# Substitutions in a nanobody against a succinate dehydrogenase flavin-adding protein

The target was the succinate dehydrogenase flavin-adding protein (antitoxin of the CptAB toxin-antitoxin system) from Alphaproteobacteria.

Target sequence: MLNPQQNVTAMPQFDAPGFIEPAIDENEPIKIRRKRLKFRSWHRGIKEADILLGHFADGHLDGLDDGQLDRYENLLREPDIRIVAWITKDTPVPEYLQNDVMDMLQALDYLKIIK

Starting nanobody, numbered sequentially along the chain: EVQLQASGGGFVQPGGSLRLSCAASGYTSSINAVGWFRQAPGKEREFVSAINLGTGVRTYYADSVKGRFTISRDNSKNTVYLQMNSLRAEDTATYYCAPLLSPLLAGYPELVRYWGQGTQVTVSS

Co-folded model of the target and the binder:
């Protein structure tokens, strides 16, 4: 059954009058959150993103604290082609995404990689 | 979907040189990187070299070809080259080039959707 609210709530990043951004569920158990984020990491729109984010999630997500999980979850909102290019250093990372989680992603120690 | 075509193969003596070219077949759409791969009969396809096409040239080589092969690009011709020097019998293979989102992903050949026909390099006395 289609949920009409999904179409209305497709704009969660905006602070427009009358719009309520979905709140982070601060009561979500961290193990459940990590499982959810691992699933989101493996189910991207391009295979390259699946490989990068999925292997990172499998290798590192269990070691991230709540703040790091927030930063990772925010990154997952970005377009996959951009995420891939940032992680592989093919384009510069924008300042608002320059953080410890991006550094971990760029280390690439979770992949078989040609250096 | 962009397809790349490798050319420039041939027969060469050990110690000789060849230069391979990789050009888009048809449209030159946005390609972020090119990888060179090779496959000898009875062997799996293996990574040879990769280059990014954006700003800040970065090049990568398999250990077996470092110091002998040089990858380069000419963006004005939308062409990538593989200069192969000091060729050895073990370099005999069909050589392929393929588009990549990043040269760092060349370790995942399953990301390549179409390999094309490649170009044969034969190193023999």
């Amino acid at each position: 059954m289609l949920n009409p609210q999904q179409n209305v709530t497709a704009m969660p990043q905006f602070d427009a009058p009358g719009f309520i951004e979905p709140a982070i569920d601060e009561n979500e158990p961290i193990k459940i959150r990590r499982k959810r984020l691992k699933f989101r990491s493996w189910h991207r729109g391009i295979k390259e993103a699946d490989i990068l984010l999925g292997h990172f999630a499998d290798g590192h997500l269990d070691g991230l604290d709540d703040g790091q999980l927030d930063r990772y979850e925010n990154l997952l909102r970005e377009p996959d082609i951009r995420i891939v290019a940032w992680i592989t250093k093919d384009t510069p990372v924008p300042e608002y995404l320059q953080n410890d989680v991006m550094d971990m992603l760029q280390a690439l120690d979770y992949l078989k990689i040609i250096k | 979907e962009v397809q790349l075509q490798a050319s420039g193969g041939g027969f060469v003596q050990p110690g000789g040189s060849l230069r391979l070219s990789c050009a888009a077949s048809g449209y030159t759409s946005s390609i972020n990187a090119v990888g060179w791969f090779r496959q000898a009969p009875g062997k799996e396809r293996e990574f040879v070299s990769a280059i990014n096409l954006g700003t800040g040239v970065r090049t990568y080589y398999a250990d077996s070809v470092k110091g002998r092969f040089t990858i380069s690009r000419d963006n004005s011709k939308n062409t990538v080259y593989l200069q192969m020097n000091s060729l050895r019998a073990e370099d005999t293979a069909t050589y392929y080039c393929a588009p990549l989102l990043s040269p760092l992903l060349a370790g995942y050949p399953e990301l390549v959707r179409y390999w094309g026909q490649g170009t044969q390099v034969t190193v023999s006395s």

All structures and effects on binding were predicted by computer, and none was measured.

## Step 1: Gly107Arg/Tyr108Arg/Leu111Phe

Three residues of the binder's CDR3 changed together. Gly107 had only grazed target Ile114. Tyr108 had rested against target Ile51, Leu111 and Lys112, hydrogen-bonding to the Lys112 backbone, while the binder's Leu111 had covered target Lys47, Glu48 and Ile51.

The variant was predicted to bind far worse, so the starting design remained the incumbent, the best so far. No reliable pose emerged, and the loss could not be assigned to any one substitution.

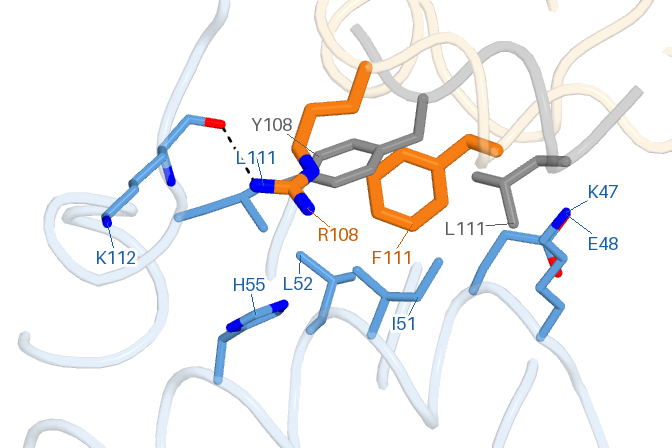
Tyr108Arg and Leu111Phe near target Glu48, Ile51 and Lys112, with old side chains gray, new ones orange and target residues blue. The close-ups each come from a single predicted structure, whose polar contacts are dashed; the text counts only contacts that most of the models share.

## Step 2: Tyr108Asp

Aspartate replaced binder Tyr108, the neighbor of target Ile51, Leu111 and Lys112.

The predicted effect was strongly negative, and the incumbent stayed. The variant could not be placed with confidence. A short, charged side chain probably could not cover the largely nonpolar surface that the aromatic ring had shielded from water.

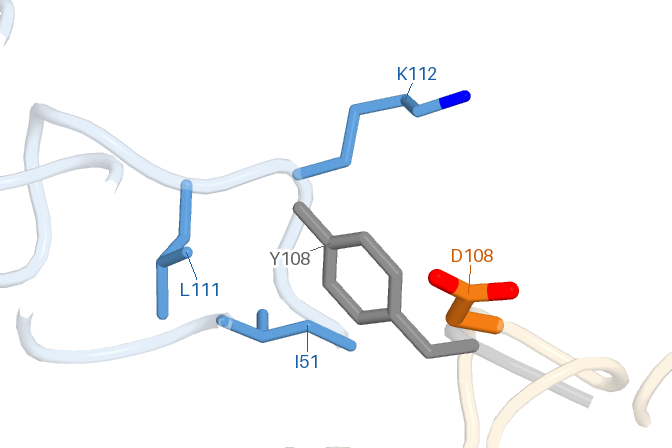
Tyr108Asp laid onto the earlier pose, beside target Ile51, Leu111 and Lys112.

## Step 3: Leu104Phe

In CDR3, Leu104 had touched target Thr88, Leu108 and Ile113 before it became phenylalanine.

This design scored below the incumbent and was dropped. The ring retained only target Leu108, suggesting that a rigid aromatic group fitted here less well than a more flexible chain.

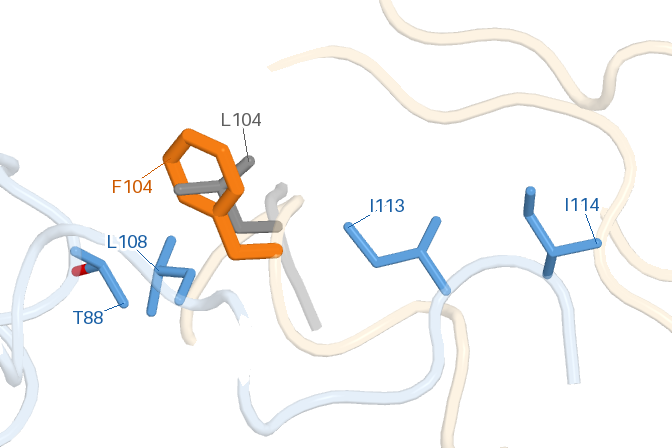
Leu104Phe with target Thr88, Leu108, Ile113 and Ile114.

## Step 4: Pro109Leu

Leucine took the place of CDR3 Pro109, which had made no lasting contact with the target.

The substitution was predicted to improve binding and entered the incumbent. Leu109 found no steady partner either, so direct contacts did not explain the gain. The pose shifted, perhaps because removing proline freed the loop's backbone and restored an amide hydrogen.

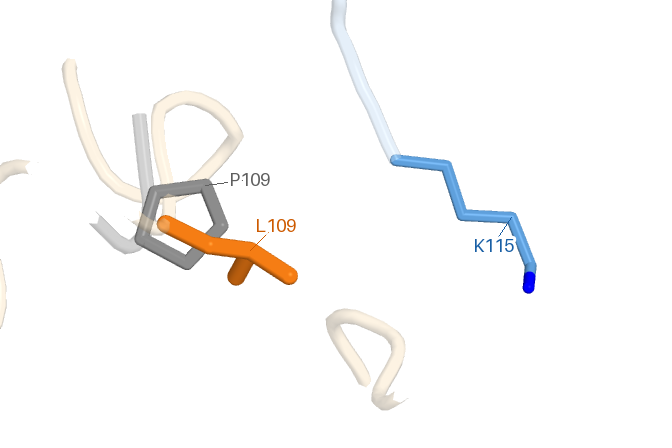
Pro109Leu near target Lys115, with the old binder laid onto the new pose.

## Step 5: Leu111Phe

Binder Leu111, lying against target Lys47, Glu48 and Ile51, was changed to phenylalanine on its own.

By the model, the variant was much less likely to bind, and it was discarded. The nanobody adopted a different pose, with the ring against target Glu48, Ile51, Leu52 and Thr88. The loop, as it then stood, apparently could not house the larger side chain in its former orientation.

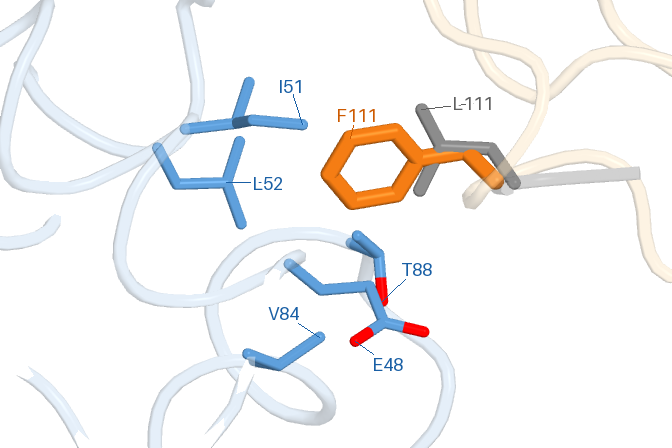
Leu111Phe among target Glu48, Ile51, Leu52 and Thr88, with the old binder laid onto the new pose.

## Step 6: Leu111Arg

The same binder leucine, still on target Lys47, Glu48 and Ile51, became arginine.

The result scored far below the incumbent and was not kept. No dependable pose was found. Although arginine could in principle pair with target Glu48, its charge may have been poorly tolerated beside Lys47 and the nonpolar Ile51.

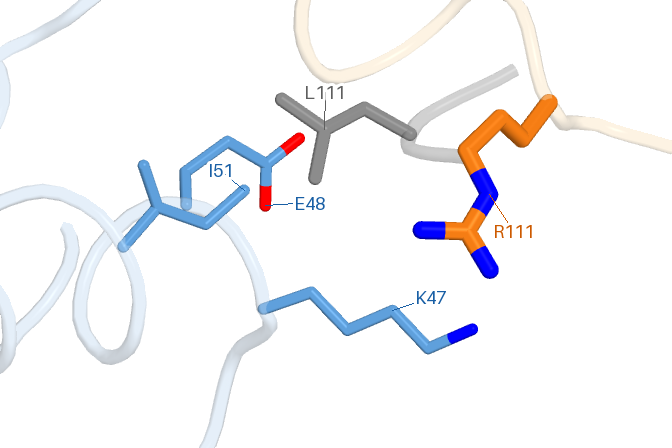
Leu111Arg laid onto the earlier pose, beside target Lys47, Glu48 and Ile51.

## Step 7: Ser30Gly

Ser30 in CDR1, which had just brushed target Gln6, was reduced to glycine.

Predicted binding was about the same, and the incumbent kept its serine. The pose shifted and Gly30 made no persistent contact, so the hydroxyl had probably contributed little.

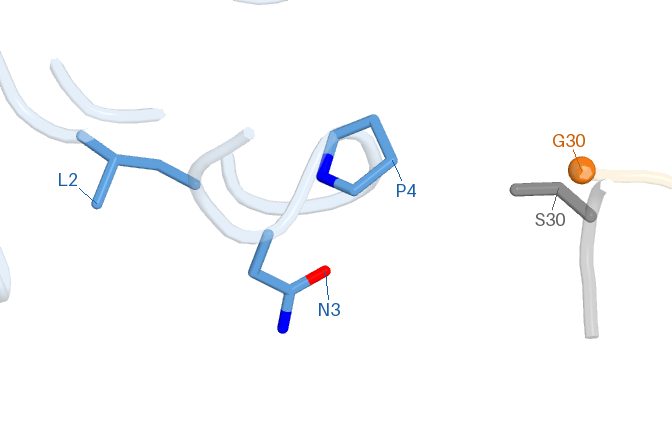
Ser30Gly with target Leu2, Asn3 and Pro4.

## Step 8: Ser30Ile

Binder Ser30, with its faint contact to target Gln6, was next replaced by the bulkier isoleucine.

The predicted effect was neutral, leaving the incumbent in place. Ile30 had no stable partner, although elsewhere binder Arg113 gained a salt bridge to target Glu48. Tolerance of both smaller and larger residues suggested that position 30 lay outside the working interface.

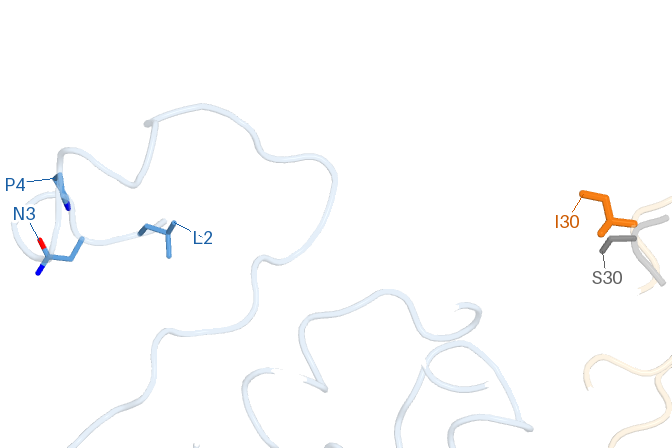
Ser30Ile with target Leu2, Asn3 and Pro4.

## Step 9: Pro103Ala/Leu104Lys/Leu111Phe

Three CDR3 substitutions came together. In the incumbent, Pro103 had no regular target contact, Leu104 touched target Thr88, and binder Leu111 lay on target Lys47, Glu48 and Ile51.

The combination was predicted to bind better and became the incumbent. Ala103 remained without a partner, Lys104 lay along target Thr88 and Leu108, and Phe111 met target Glu48, Ile51, Leu52 and Leu111. As the pose shifted, binder Asn52 gained a hydrogen bond to target Asp90, and binder Leu109 formed a backbone-to-backbone bond with target Lys115. Binder Leu105 exchanged target Glu48 for Thr88, while binder Tyr108 lost target Ile51 and its bond to Lys112.

Leu111Phe alone had been strongly unfavorable in this same background. One or both of its companions presumably let the loop accommodate the ring, but their roles were not separated.

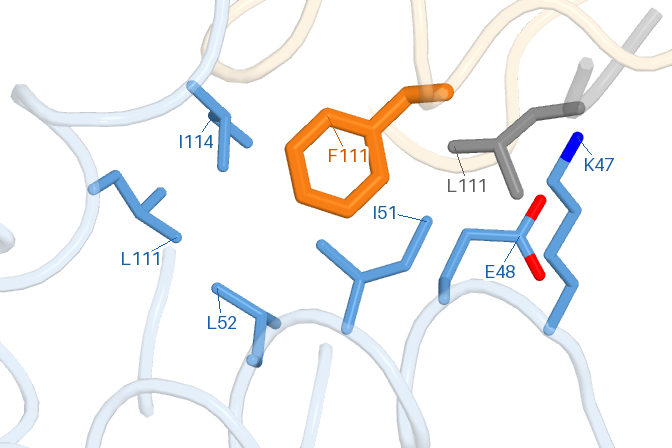
Leu111Phe among target Glu48, Ile51, Leu52 and Leu111.

## Step 10: Ser102Arg/Tyr108Phe/Leu109Val

Before these CDR3 substitutions, Ser102 had touched target Thr88 and hydrogen-bonded to Asp90. Binder Tyr108 had leaned on target Leu111 and Ile114, and binder Leu109 had bonded to the backbone of target Lys115.

The set was predicted to impair binding severely and was rejected. In a shifted pose, Arg102 formed a salt bridge with target Asp90, Phe108 touched target Leu108, Leu111 and Ile113, and the backbone bond of Val109 moved to target Lys112. Binder Asn52, Lys104 and Leu105 lost target Asp90, Leu108 and Leu52, respectively. The rearrangement seemed to cost more than the new contacts returned, though no single cause was isolated.

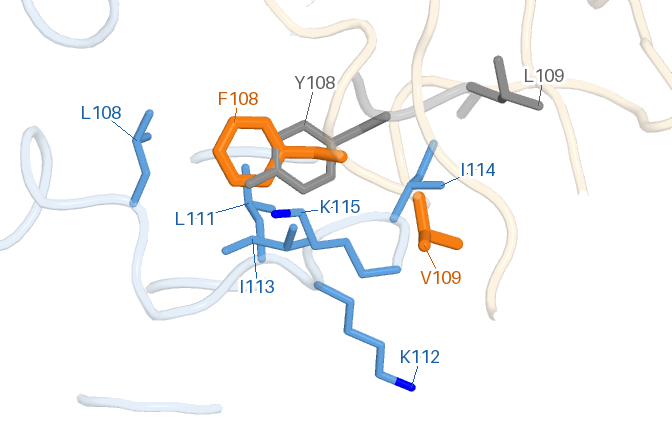
Tyr108Phe and Leu109Val with target Leu108, Leu111, Lys112, Ile114 and Lys115.

## Step 11: Gly107Arg

Arginine was introduced alone at CDR3 Gly107, which by then had no consistent target contact.

The predicted effect was positive, and this design took over as incumbent. Arg107 only skimmed target Lys115, and binder Lys104 came close to the like-charged target Lys89, so the contacts offered no explanation. Replacing a flexible glycine may have steadied the loop.

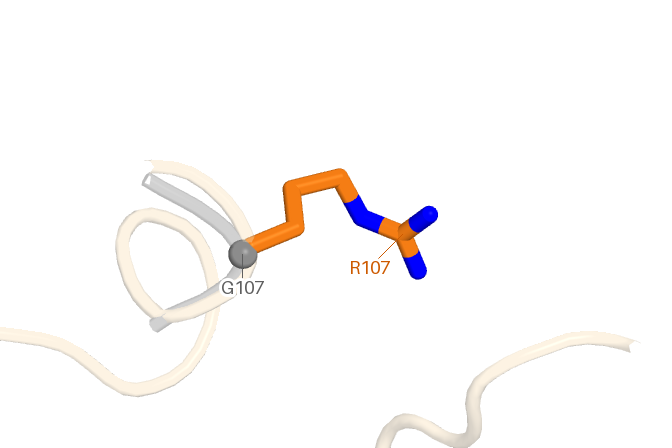
Gly107Arg, with no target residue close enough to be drawn.

## Step 12: Phe111Leu

Binder Phe111, seated on target Glu48, Ile51, Leu52 and Leu111, was returned to leucine.

The reversion was predicted to bind worse, so phenylalanine stayed. Leucine touched target Lys47, Glu48 and Ile51 but missed target Leu52 and Leu111. Binder Arg58 also lost its hydrogen bond to the backbone of target Lys89, and binder Ser102 left target Thr88. This isolated the ring's value in the remodelled loop, where it probably filled the hydrophobic patch more completely.

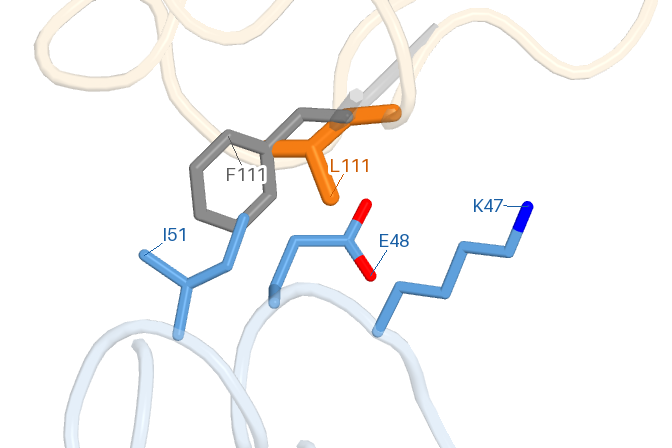
Phe111Leu beside target Lys47, Glu48 and Ile51, with the old binder laid onto the new pose.

## Step 13: Glu110Arg

This substitution reversed the charge of CDR3 Glu110, which had touched target Ile51 and Ile114 and made a backbone hydrogen bond to target Lys47.

The variant scored about level with the incumbent and was not adopted. Arg110 preserved those contacts and added a hydrogen bond to target His55. The backbone and the side chain's nonpolar stem seemed to matter more than the sign of its charge.

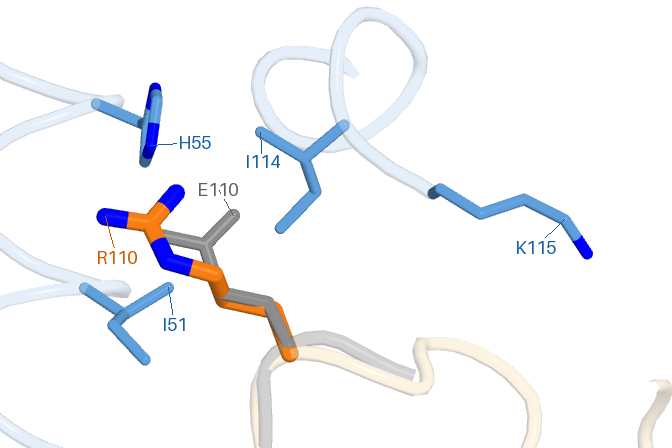
Glu110Arg with target Ile51, His55, Ile114 and Lys115.

## Step 14: Asn52Ala/Arg107Asp/Glu110Ile

These substitutions spanned two loops. In CDR2, Asn52 had hydrogen-bonded to target Asp90. In CDR3, Arg107 had grazed target Lys115, and Glu110 had engaged target Lys47, Ile51 and Ile114.

The model rated the variant less likely to bind, and the incumbent held. Ala52 lost the hydrogen bond, and Ile110 kept target Lys47 and Ile51 but lost Ile114. Asp107 gained a salt bridge to target Lys115, which apparently did not compensate, although the individual effects remained unresolved.

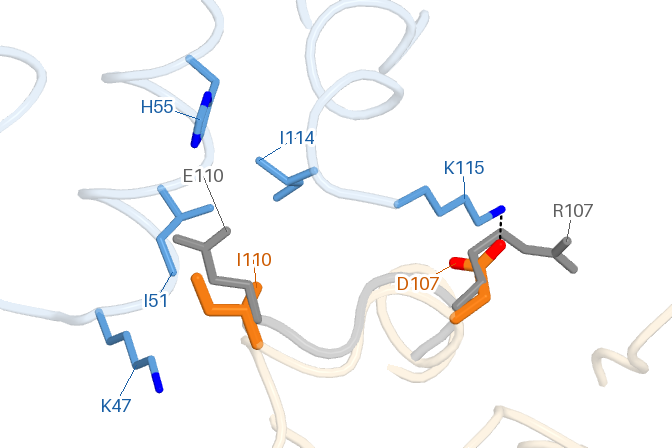
Glu110Ile and Arg107Asp with target Lys47, Ile51, Ile114 and Lys115.

## Step 15: Asn52Phe

Phenylalanine replaced binder Asn52, a hydrogen-bond partner of target Asp90.

The predicted effect was negative, and asparagine was retained. The ring rested against Asp90 without bonding to it. A carboxylate generally favors hydrogen-bond donors or water, so covering it with a nonpolar group was probably costly.

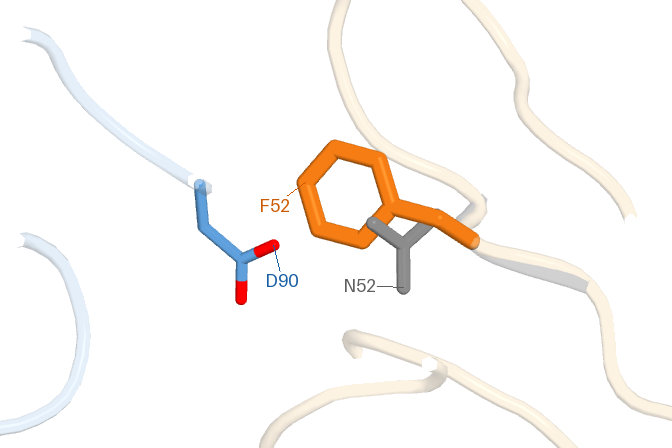
Asn52Phe beside target Asp90, with the old binder laid onto the new pose.

## Step 16: Ser102Leu

Binder Ser102, which had touched target Thr88 and hydrogen-bonded to Asp90, became leucine.

This variant was predicted to bind much worse and was set aside. The pose shifted, placing Leu102 on target Glu48. Despite some new contacts elsewhere, binder Asn52 and Arg58 lost their bonds to target Asp90 and Lys89. The site likely required a small polar residue, a reading also consistent with the arginine in step 10.

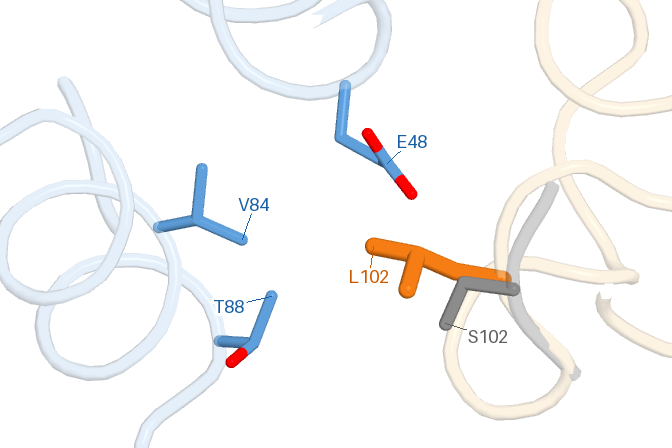
Ser102Leu with target Glu48, Val84 and Thr88, the old binder laid onto the new pose.

## Step 17: Leu101Asn

CDR3 Leu101, which had lain against target Glu48 and Val84, was exchanged for asparagine, similar in size but polar.

The substitution was predicted to impair binding and was not carried forward. Asn101 moved to target Lys47 and Ile51 in a shifted pose, and the CDR2 bonds to target Asp90 and Lys89 again disappeared. Nonpolar contact with Val84 may have helped hold both loops in position.

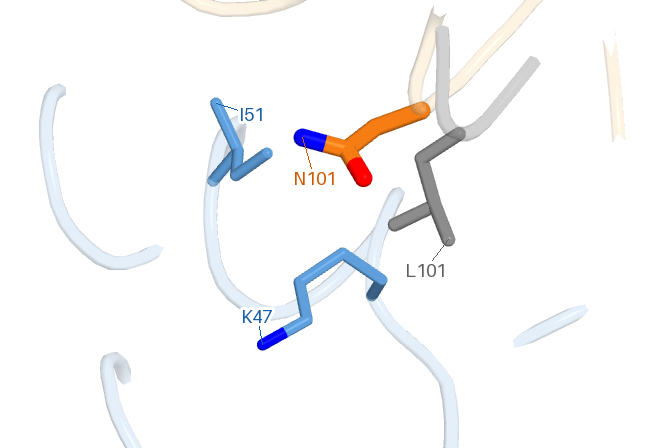
Leu101Asn near target Lys47 and Ile51, with the old binder laid onto the new pose.

## Step 18: Phe111Ile

Isoleucine replaced binder Phe111, whose ring had spanned target Glu48, Ile51, Leu52 and Leu111.

The design scored below the incumbent, which was retained. Ile111 reached only target Glu48. The pose shifted, bringing the binder's framework residues Phe47 and Tyr60 onto target Ile114, while binder Arg58 lost its bond to target Lys89. Like leucine, isoleucine appeared too small to span the patch.

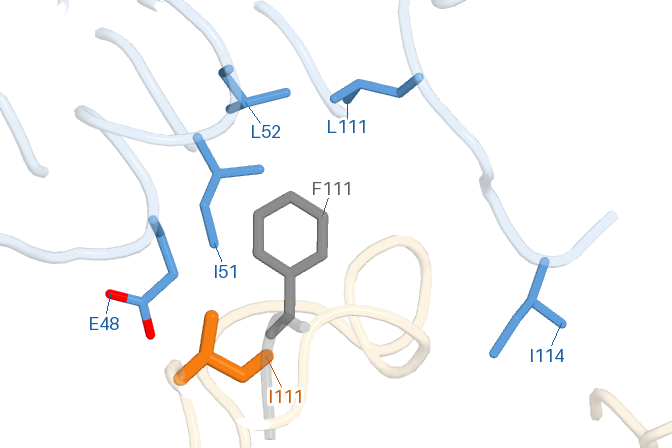
Phe111Ile with target Glu48, Ile51, Leu52, Leu111 and Ile114.

## Step 19: Leu101Ile

Binder Leu101, in contact with target Glu48 and Val84, was changed to its isomer isoleucine.

Predicted binding was essentially unchanged, and the incumbent kept leucine. Ile101 touched the same target residues. Together with the asparagine result, this suggested that nonpolar character mattered more here than the position of the branch.

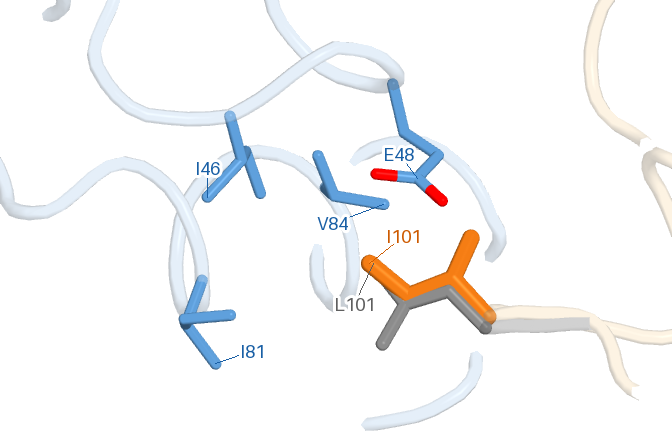
Leu101Ile with target Ile46, Glu48, Ile81 and Val84.

## The final design and what the target favored

The best design was the incumbent from step 11, carrying Pro103Ala/Leu104Lys/Gly107Arg/Pro109Leu/Leu111Phe. It was predicted to bind far better than the starting nanobody, and its interface was modelled with confidence.

Final sequence: EVQLQASGGGFVQPGGSLRLSCAASGYTSSINAVGWFRQAPGKEREFVSAINLGTGVRTYYADSVKGRFTISRDNSKNTVYLQMNSLRAEDTATYYCAPLLSAKLARYLEFVRYWGQGTQVTVSS

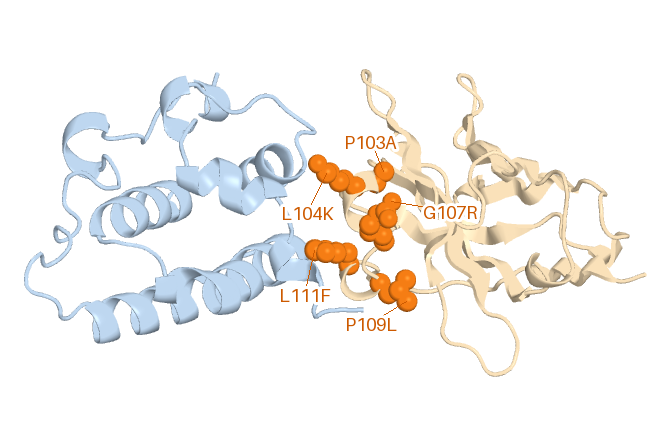
The final complex, with the target pale blue, the binder pale orange and side chains that differ from the start as orange spheres.

The predictions favored a CDR3 that covered the target's helices with hydrophobic side chains. Binder position 101 suited leucine or isoleucine against target Val84, and binder Tyr108 covered target Leu111 and Ile114. Phenylalanine was preferred at position 111, against target Ile51, Leu52 and Leu111, but only with Ala103 and Lys104 present. Binder Leu105 also touched target Leu52, though it was never varied.

Around target Asp90, the predictions favored small hydrogen-bond donors, namely binder Asn52 and Ser102. Binder positions 109 and 110 supplied backbone hydrogen bonds, with leucine preferred to proline at 109 and either charge tolerated at 110. Arginine was preferred to glycine at 107 despite little contact. Binder Arg58 and Arg113 added polar links to target Lys89 and Glu48, whose importance went untested.

The predictions argued against bulky nonpolar residues at binder positions 52 and 102, asparagine at 101, phenylalanine at 104, aspartate at 108 and arginine at 111. Once the loop accommodated the ring at 111, they also disfavored shrinking it to leucine or isoleucine.